The target was an XRE family transcriptional regulator from Bacillales, or possibly one domain of it.

Target sequence: MRKIRNNLKSLLESKGWEQKKLSEVTGIREATISDMCRNINKMYSRQVLEKIADALEIDDINKIIEIENG

Starting nanobody, numbered sequentially along the chain: QVQLQESGGGLVQAGGSLRLSCAASGRNFDYYVMGWFRKAPGKEREFVAAITRSGARTYYADSVKGRFAFSRDNAKNTVYLQMNSLKPEDTAVYYCVAALLPSVIRYGDNEEAYWGQGTQVTVSS

The predicted pose of the binder on its target:
Amino acid sequence: MRKIRNNLKSLLESKGWEQKKLSEVTGIREATISDMCRNINKMYSRQVLEKIADALEIDDINKIIEIENG
Amino acid sequence: QVQLQESGGGLVQAGGSLRLSCAASGRNFDYYVMGWFRKAPGKEREFVAAITRSGARTYYADSVKGRFAFSRDNAKNTVYLQMNSLKPEDTAVYYCVAALLPSVIRYGDNEEAYWGQGTQVTVSS
Repeated sequence: MRKIRNNLKSLLESKGWEQKKLSEVTGIREATISDMCRNINKMYSRQVLEKIADALEIDDINKIIEIENG
Repeated sequence: QVQLQESGGGLVQAGGSLRLSCAASGRNFDYYVMGWFRKAPGKEREFVAAITRSGARTYYADSVKGRFAFSRDNAKNTVYLQMNSLKPEDTAVYYCVAALLPSVIRYGDNEEAYWGQGTQVTVSS
């Protein structure tokens, strides 16, 4: 079965950002960012994804969320 | 929160150069995307330049490309706008701006941006 996952943890690591920095830049609660880094969220709001893309200067949504295949 | 103070404006002959500075006070300067806007009498405020948090990328309005160079020194909490080959059309009050998100500067969402007081640049013919 295809699964959706996010790459936020690896994105933050590659940029050298702490979760707190992303939270302060975007206004997203630290708890929401922590849950995303652990891939436990069942839903993502459009606004959350847009703010993350804007803050990390990402133009390709597949860098943030992707379909994971076996 | 960030407070911004511009300097380096003045009167210059056409073809001359000026270097604007914008000093920031407050925490986490490296969290902010920085930009410059300008306002000429009778015109709307217009975008001039933007620079990423690290300084790795810069963006310019078409009217200033090749003549203006934007840089930042995060260790000194300061950004610089080097303005070369100045034209009378460049006459304006130049405002330094800071925002936590790039879209706030690029799309002009002034409510989430921090603005300096402005510095006058006058280019005589």

None of these binders was made or assayed, and all structures and binding effects are computed predictions.

The first candidate, Asp30Pro+Tyr31Trp, was predicted to bind about as well as the starting design, which remained the current lead. In the binder's CDR1, Asp30 had formed a salt bridge with target Lys21, while Tyr31 lay against target Lys21, Glu24 and Val25. The candidate could not be placed reliably, so the roles of the new side chains were unclear.

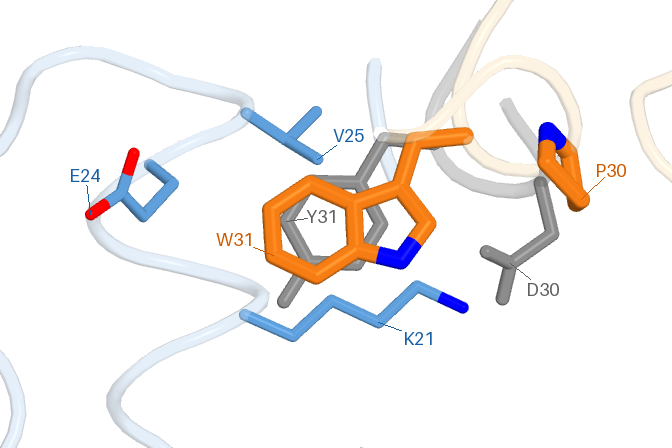
Asp30Pro+Tyr31Trp near target Lys21, Glu24 and Val25, with old side chains in gray, new ones in orange and target residues in blue. Here and below, any dashes link polar atoms that lie close in one sampled model; the text counts only contacts that most of the models share.

Were the binder to take on Leu100Ile+Ser103Tyr, the predicted result would be a loss of binding. In CDR3, Leu100 had rested on target Val25 and Ser103 had hydrogen-bonded to target Asp54. Earlier branching at 100 or a bulky ring at 103 might have disturbed that fit, but no dependable pose emerged.

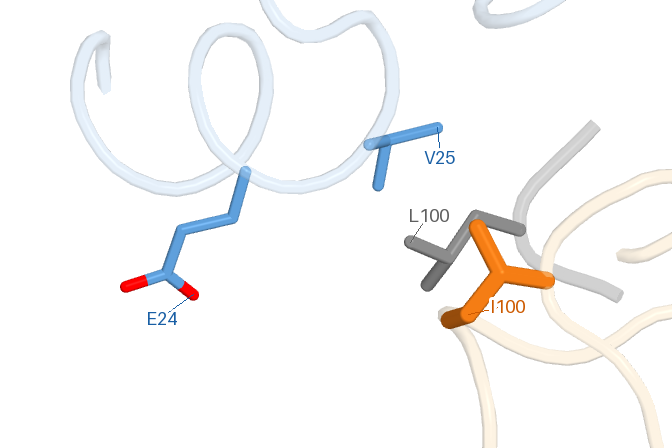
Leu100Ile beside target Glu24 and Val25.

After Leu100Met+Pro102Ala+Ser103Gly, the predicted affinity was higher, and all three CDR3 swaps entered the current lead. Met100 kept the contact with target Val25. Pro102 had leaned on target Asp54 and Glu57, whereas Ala102 and Gly103 both hydrogen-bonded to Asp54 through their backbones. Proline has no amide hydrogen to offer a carboxylate, so replacing it plausibly helped, although no swap was isolated. Binder Tyr31 also gained a hydrogen bond to target Glu24, and binder Leu101 lost touch with target Ala55.

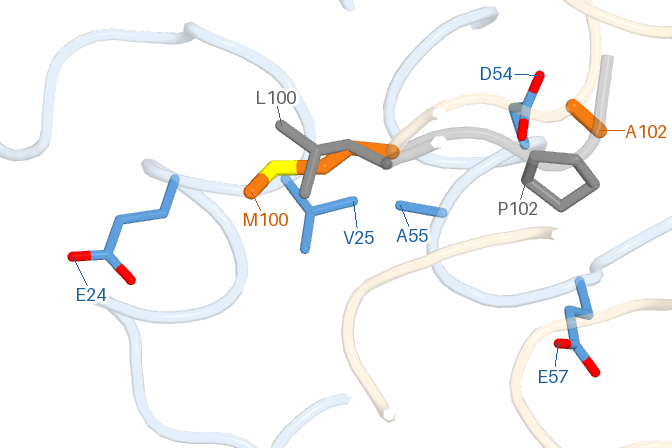
Pro102Ala and Leu100Met with target Glu24, Val25, Asp54, Ala55 and Glu57.

For Asp30Gly, computed binding was roughly at parity with the current lead, and the swap was not kept. Glycine gave up the aspartate's salt bridge with target Lys21 and made no lasting contact of its own. The charge pair therefore seemed to contribute little, as is common for salt bridges exposed to water.

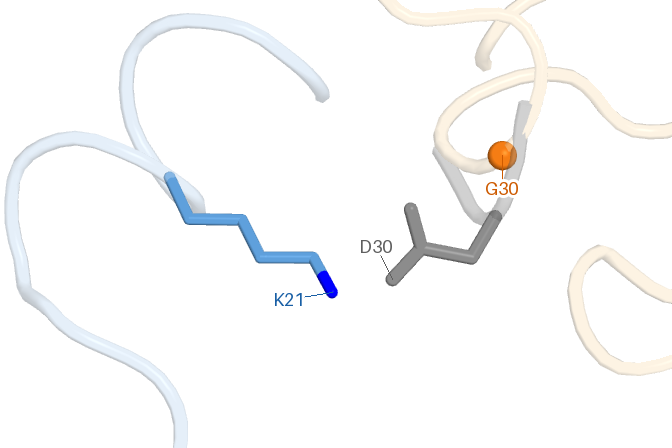
Asp30Gly beside target Lys21.

All told, the Leu101Phe candidate was predicted to bind far more weakly. Leu101 of CDR3 had nestled against Lys51 and Asp54 on a target helix, and with phenylalanine the complex no longer settled into a credible arrangement. Both side chains are hydrophobic, so this single swap suggested a problem of shape, with a rigid ring too large for the space.

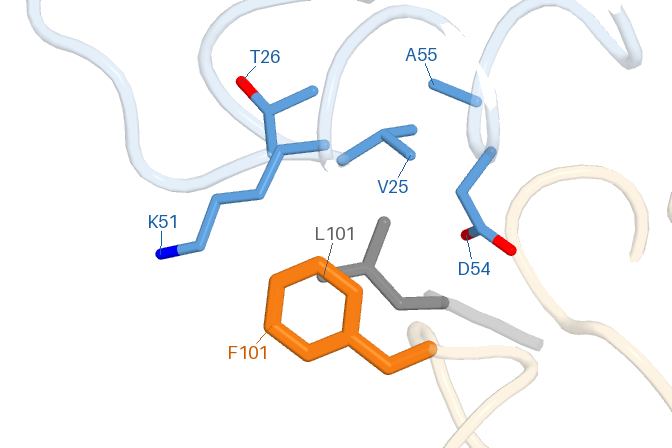
Leu101Phe among target Val25, Thr26, Lys51, Asp54 and Ala55.

Val33Ala+Thr52Phe was a predicted improvement and became the current lead. Position 33 in CDR1 made no persistent target contact in either form. In CDR2, Thr52 had touched only target Glu57, whereas Phe52 reached Asp54 as well. Binder Arg57 also met target Asp59, and binder Leu101 added target Thr26 and Ala55. The broader phenyl ring offered a natural explanation, but an indirect effect of Ala33 could not be excluded.

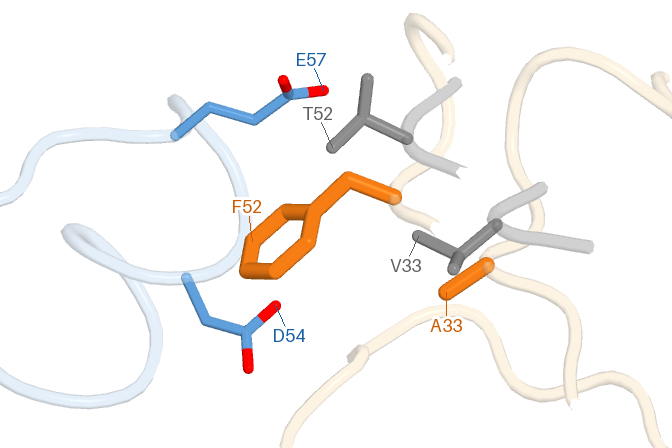
Thr52Phe and Val33Ala with target Asp54 and Glu57.

Introducing Tyr31Trp alone gave a predicted improvement in binding, and the swap was carried forward. Tryptophan lay against the same target residues as tyrosine: Lys21, Glu24 and Val25. Its larger ring probably covered the valine and the aliphatic stems of the two charged residues more fully. The earlier pairing with Asp30Pro, on a different background, had shown no such benefit.

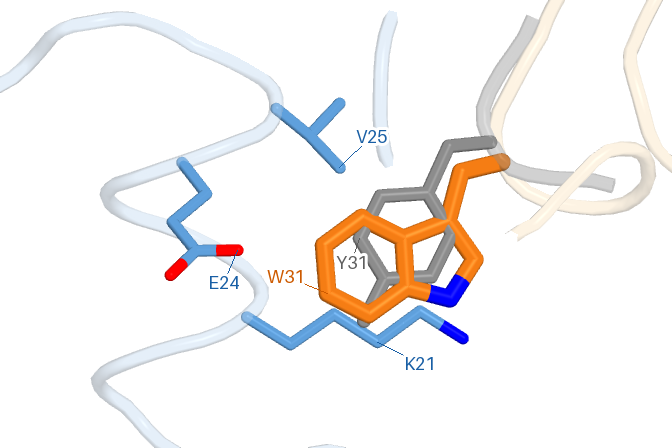
Tyr31Trp against target Lys21, Glu24 and Val25.

After Trp31Tyr+Phe52Thr+Ala102Pro, the expected affinity was far lower. These reversions removed the indole beside target Val25, the phenyl ring across target Asp54 and Glu57, and the amide at 102 that probably bonded to Asp54. No trustworthy pose remained, and the loss could not be divided among the three.

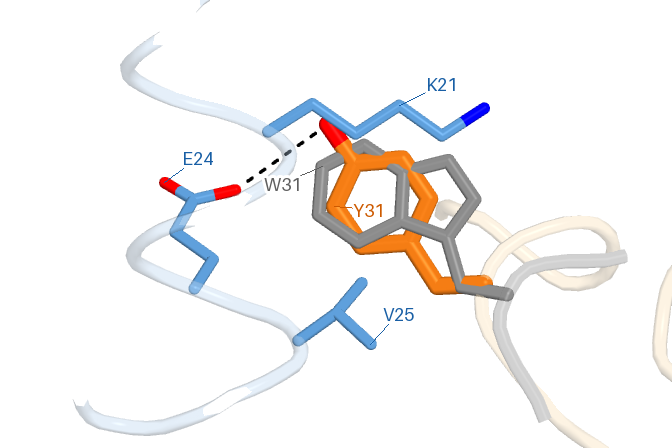
Trp31Tyr beside target Lys21, Glu24 and Val25.

Modelled binding of Phe52Leu+Ser54Asn showed a large loss relative to the current lead. Leu52 still touched target Glu57 but no longer reached Asp54. Binder Ser54 had held Glu57 through both backbone and side chain, and Asn54 lay against it without the backbone bond. Binder Arg53 gained a salt bridge and a backbone bond to Glu57, while binder Arg57 lost its packing with target Asp59. The new bonds apparently did not compensate for the altered fit of CDR2.

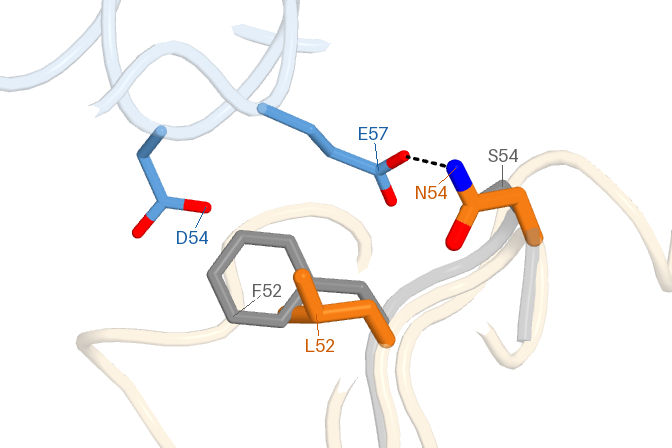
Phe52Leu and Ser54Asn with target Asp54 and Glu57.

Overall, the Trp31Tyr+Met100Lys candidate bound more weakly in the prediction. Tyr31 kept the tryptophan's neighbors. Lys100 still met target Val25 and added a salt bridge to target Glu24 and a hydrogen bond to its backbone, while binder Asp30 paired with target Lys21. Since tryptophan had already outperformed tyrosine, the smaller ring could account for the decline, which the added polar contacts did not offset.

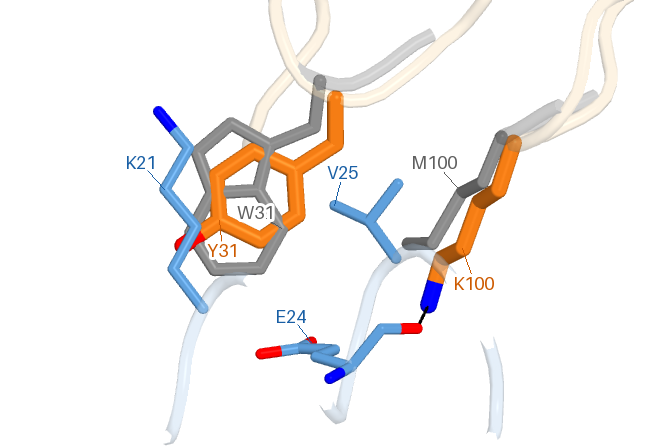
Trp31Tyr and Met100Lys with target Lys21, Glu24 and Val25.

Ser54Val+Gly103Asp was predicted to be a large regression from the current lead. Valine removed the CDR2 hydroxyl that bonded to target Glu57, and aspartate put a negative charge where the CDR3 backbone met target Asp54. Lost hydrogen bonding and charge repulsion were both plausible causes, though the binder's position was too uncertain to confirm either.

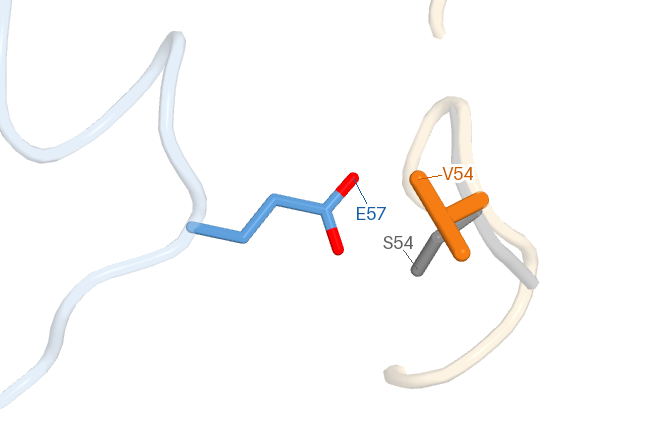
Ser54Val beside target Glu57.

Had the binder taken on Leu101Phe+Gly103Ala, the predicted result would have been a severe loss of binding. In the current lead, Leu101 sat among target Val25, Thr26, Lys51, Asp54 and Ala55, while Gly103 bonded to Asp54. The candidate found no convincing placement. Phenylalanine alone had already been damaging, so the result said little about alanine at 103.

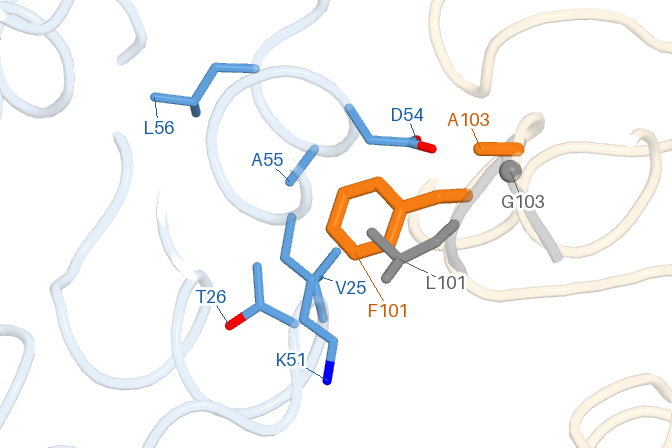
Leu101Phe and Gly103Ala, laid onto the earlier design's pose, with target Val25, Thr26, Lys51, Asp54, Ala55 and Leu56.

After Arg53Met+Leu101Thr, the computed affinity was much lower. Arg53 in CDR2 had lain against target Trp17 and Ala55 and hydrogen-bonded to the Ala55 backbone, a bond that methionine's side chain could not donate. Threonine, shorter and more polar than leucine, would probably have underfilled the site at 101. With the pose unresolved, either swap could have been responsible.

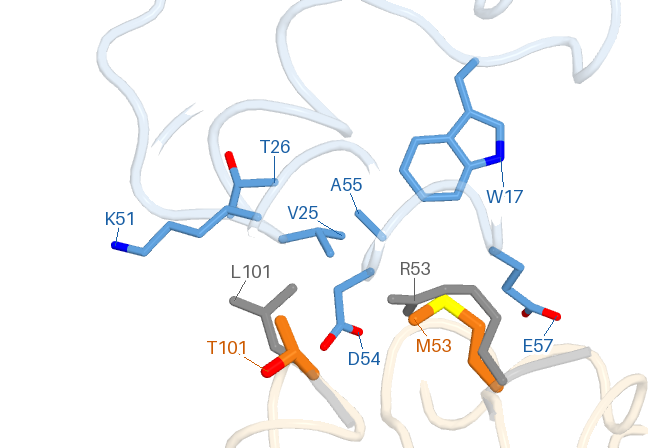
Leu101Thr and Arg53Met, laid onto the earlier design's pose, with target Trp17, Val25, Thr26, Lys51, Asp54, Ala55 and Glu57.

For Leu101Tyr+Glu111Arg, predicted binding fell far below that of the current lead, and no clear binding mode emerged. Glu111 in CDR3 had only grazed target Lys51, though arginine there might have been repelled. The likelier cause was another aromatic ring in the leucine's place between target Val25 and Ala55, echoing the phenylalanine result.

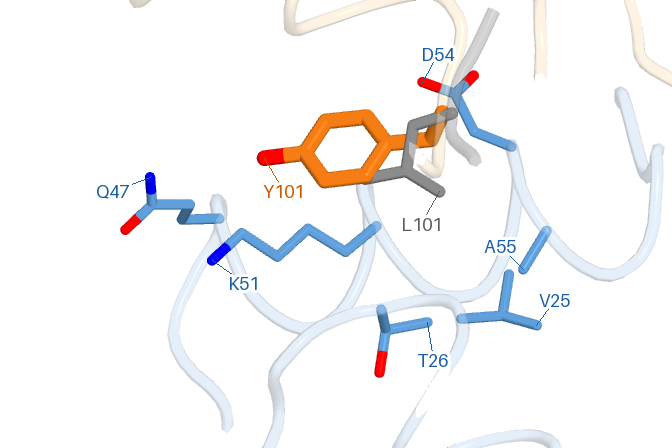
Leu101Tyr among target Val25, Thr26, Gln47, Lys51, Asp54 and Ala55.

On balance, the Arg57Lys candidate was predicted to bind much as the current lead did, and arginine stayed. Arg57 in CDR2 had rested against target Asp59 and formed a salt bridge with it. Lysine kept the charge but had no stable partner, and binder Phe52 lost contact with target Asp54. This salt bridge, too, appeared dispensable.

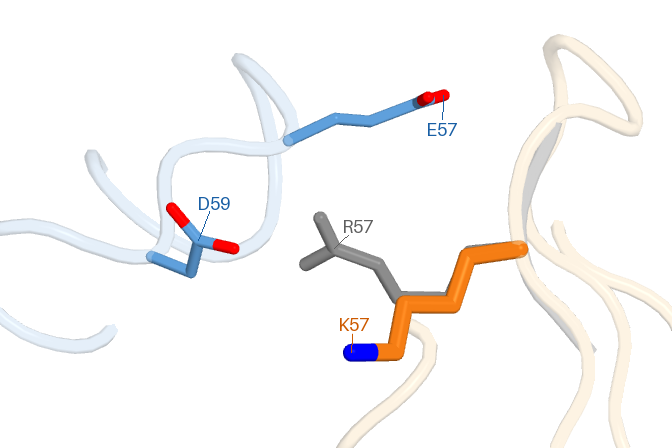
Arg57Lys near target Glu57 and Asp59.

Phe52Thr+Met100Leu+Ala102Ile amounted to little predicted change and was not adopted. Thr52 gave up target Asp54 but touched and hydrogen-bonded to target Glu57. Leu100 met target Val25 as methionine had, and Ile102 preserved the backbone bond to Asp54. In this combination the ring at 52 was not essential, and position 102 seemed to need an available amide more than a small side chain.

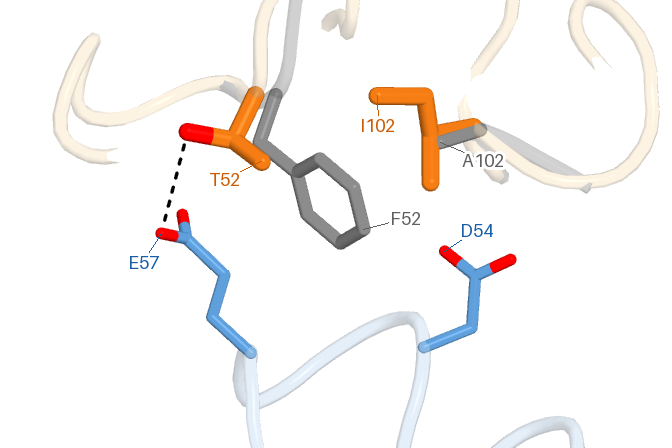
Phe52Thr and Ala102Ile with target Asp54 and Glu57.

With Phe52His+Ser54Arg, the expected result was a large loss of binding. The swaps replaced the phenyl ring over target Asp54 and Glu57 and the serine that bonded twice to Glu57. Although arginine might seem suited to this acidic surface, the candidate could not be positioned with any certainty. A long side chain at binder position 54 may have disrupted the close approach, but histidine could also have contributed.

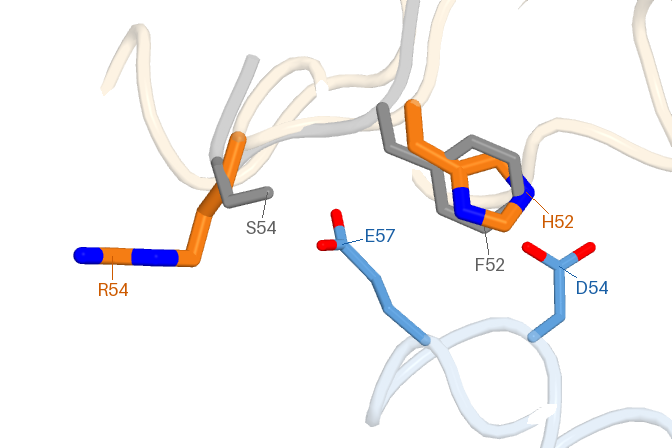
Ser54Arg and Phe52His with target Asp54 and Glu57.

After Phe52Arg+Gly103Leu, the predicted affinity was about the same, and the current lead stood. Arg52 left target Asp54, stayed against Glu57 and formed a salt bridge with Asp59, while binder Arg57 lost its packing there. Leu103 kept the backbone bond to Asp54 and added side-chain contact with it, and binder Arg53 gained a backbone bond to target Glu57. Gains and losses seemingly balanced, and glycine was evidently not obligatory at 103.

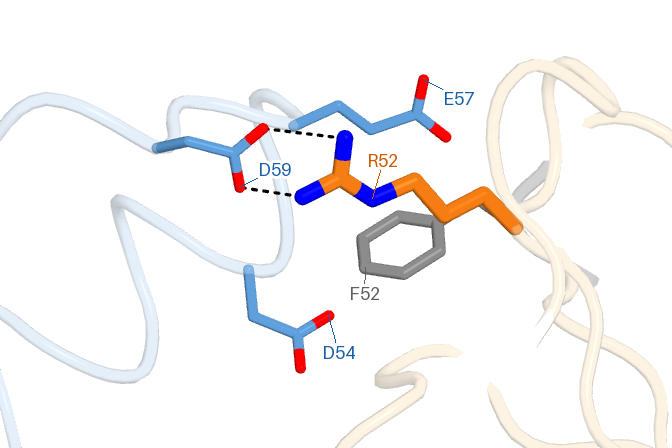
Phe52Arg with target Asp54, Glu57 and Asp59.

Modelled binding of Arg57Tyr+Met100Leu showed a gain over the current lead, and both swaps were kept. In place of arginine's salt bridge, Tyr57 hydrogen-bonded to target Asp59 and laid its ring against target Glu57. Binder Arg53 added a backbone bond to Glu57, and Leu100 maintained the contact with target Val25. The changed contacts pointed to tyrosine as the likelier contributor, although it was never tried alone.

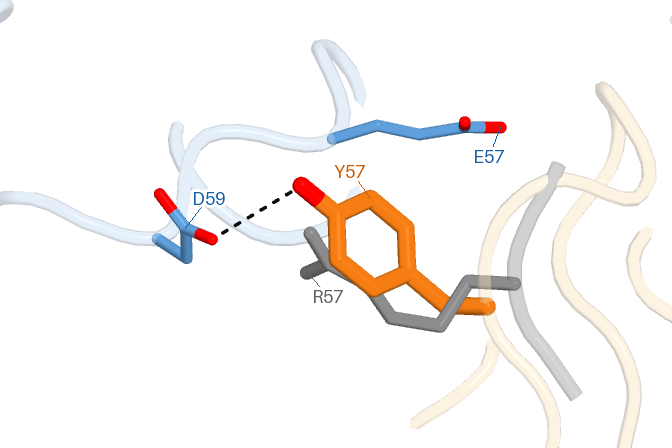
Arg57Tyr with target Glu57 and Asp59.

This candidate was the best overall, differing from the start by Tyr31Trp+Val33Ala+Thr52Phe+Arg57Tyr+Pro102Ala+Ser103Gly. It was predicted to bind far better than the starting design, with moderate confidence in the modelled interface.

Final sequence: QVQLQESGGGLVQAGGSLRLSCAASGRNFDWYAMGWFRKAPGKEREFVAAIFRSGAYTYYADSVKGRFAFSRDNAKNTVYLQMNSLKPEDTAVYYCVAALLAGVIRYGDNEEAYWGQGTQVTVSS

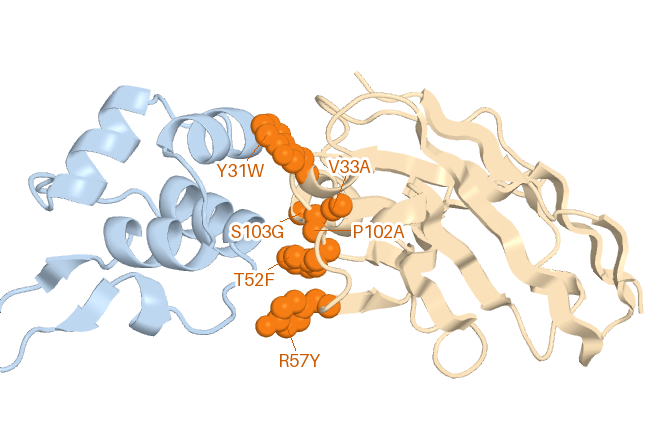
The whole final complex, with the target in pale blue, the binder in pale orange and side chains that differ from the start as orange spheres.

Against this target, the predictions favored close nonpolar packing supported by well-placed hydrogen bonds. The target helix bearing Lys21, Glu24 and Val25 was best served by tryptophan at binder position 31, with leucine or methionine at 100. Binder Leu101, set among target Thr26, Lys51, Asp54 and Ala55, appeared to need its medium aliphatic shape. Target Asp54 called for backbone hydrogen bonds from binder positions 102 and 103, where alanine and glycine served and larger aliphatic residues were tolerated in some combinations.

Along the target loop carrying Glu57 and Asp59, the predictions favored CDR2 with phenylalanine at 52, though alternatives existed, a small hydroxyl-bearing serine at 54 and tyrosine at 57. Binder Arg53 linked target Trp17, Ala55 and Glu57. The clearest thing to avoid was an aromatic ring at 101. Threonine at 101, a return to proline at 102, aspartate or tyrosine at 103, and replacement of binder Ser54 or Arg53 also accompanied predicted losses, but only alongside other swaps. Salt bridges were a poor guide, since removing them cost little and no candidate that added one was predicted to bind better.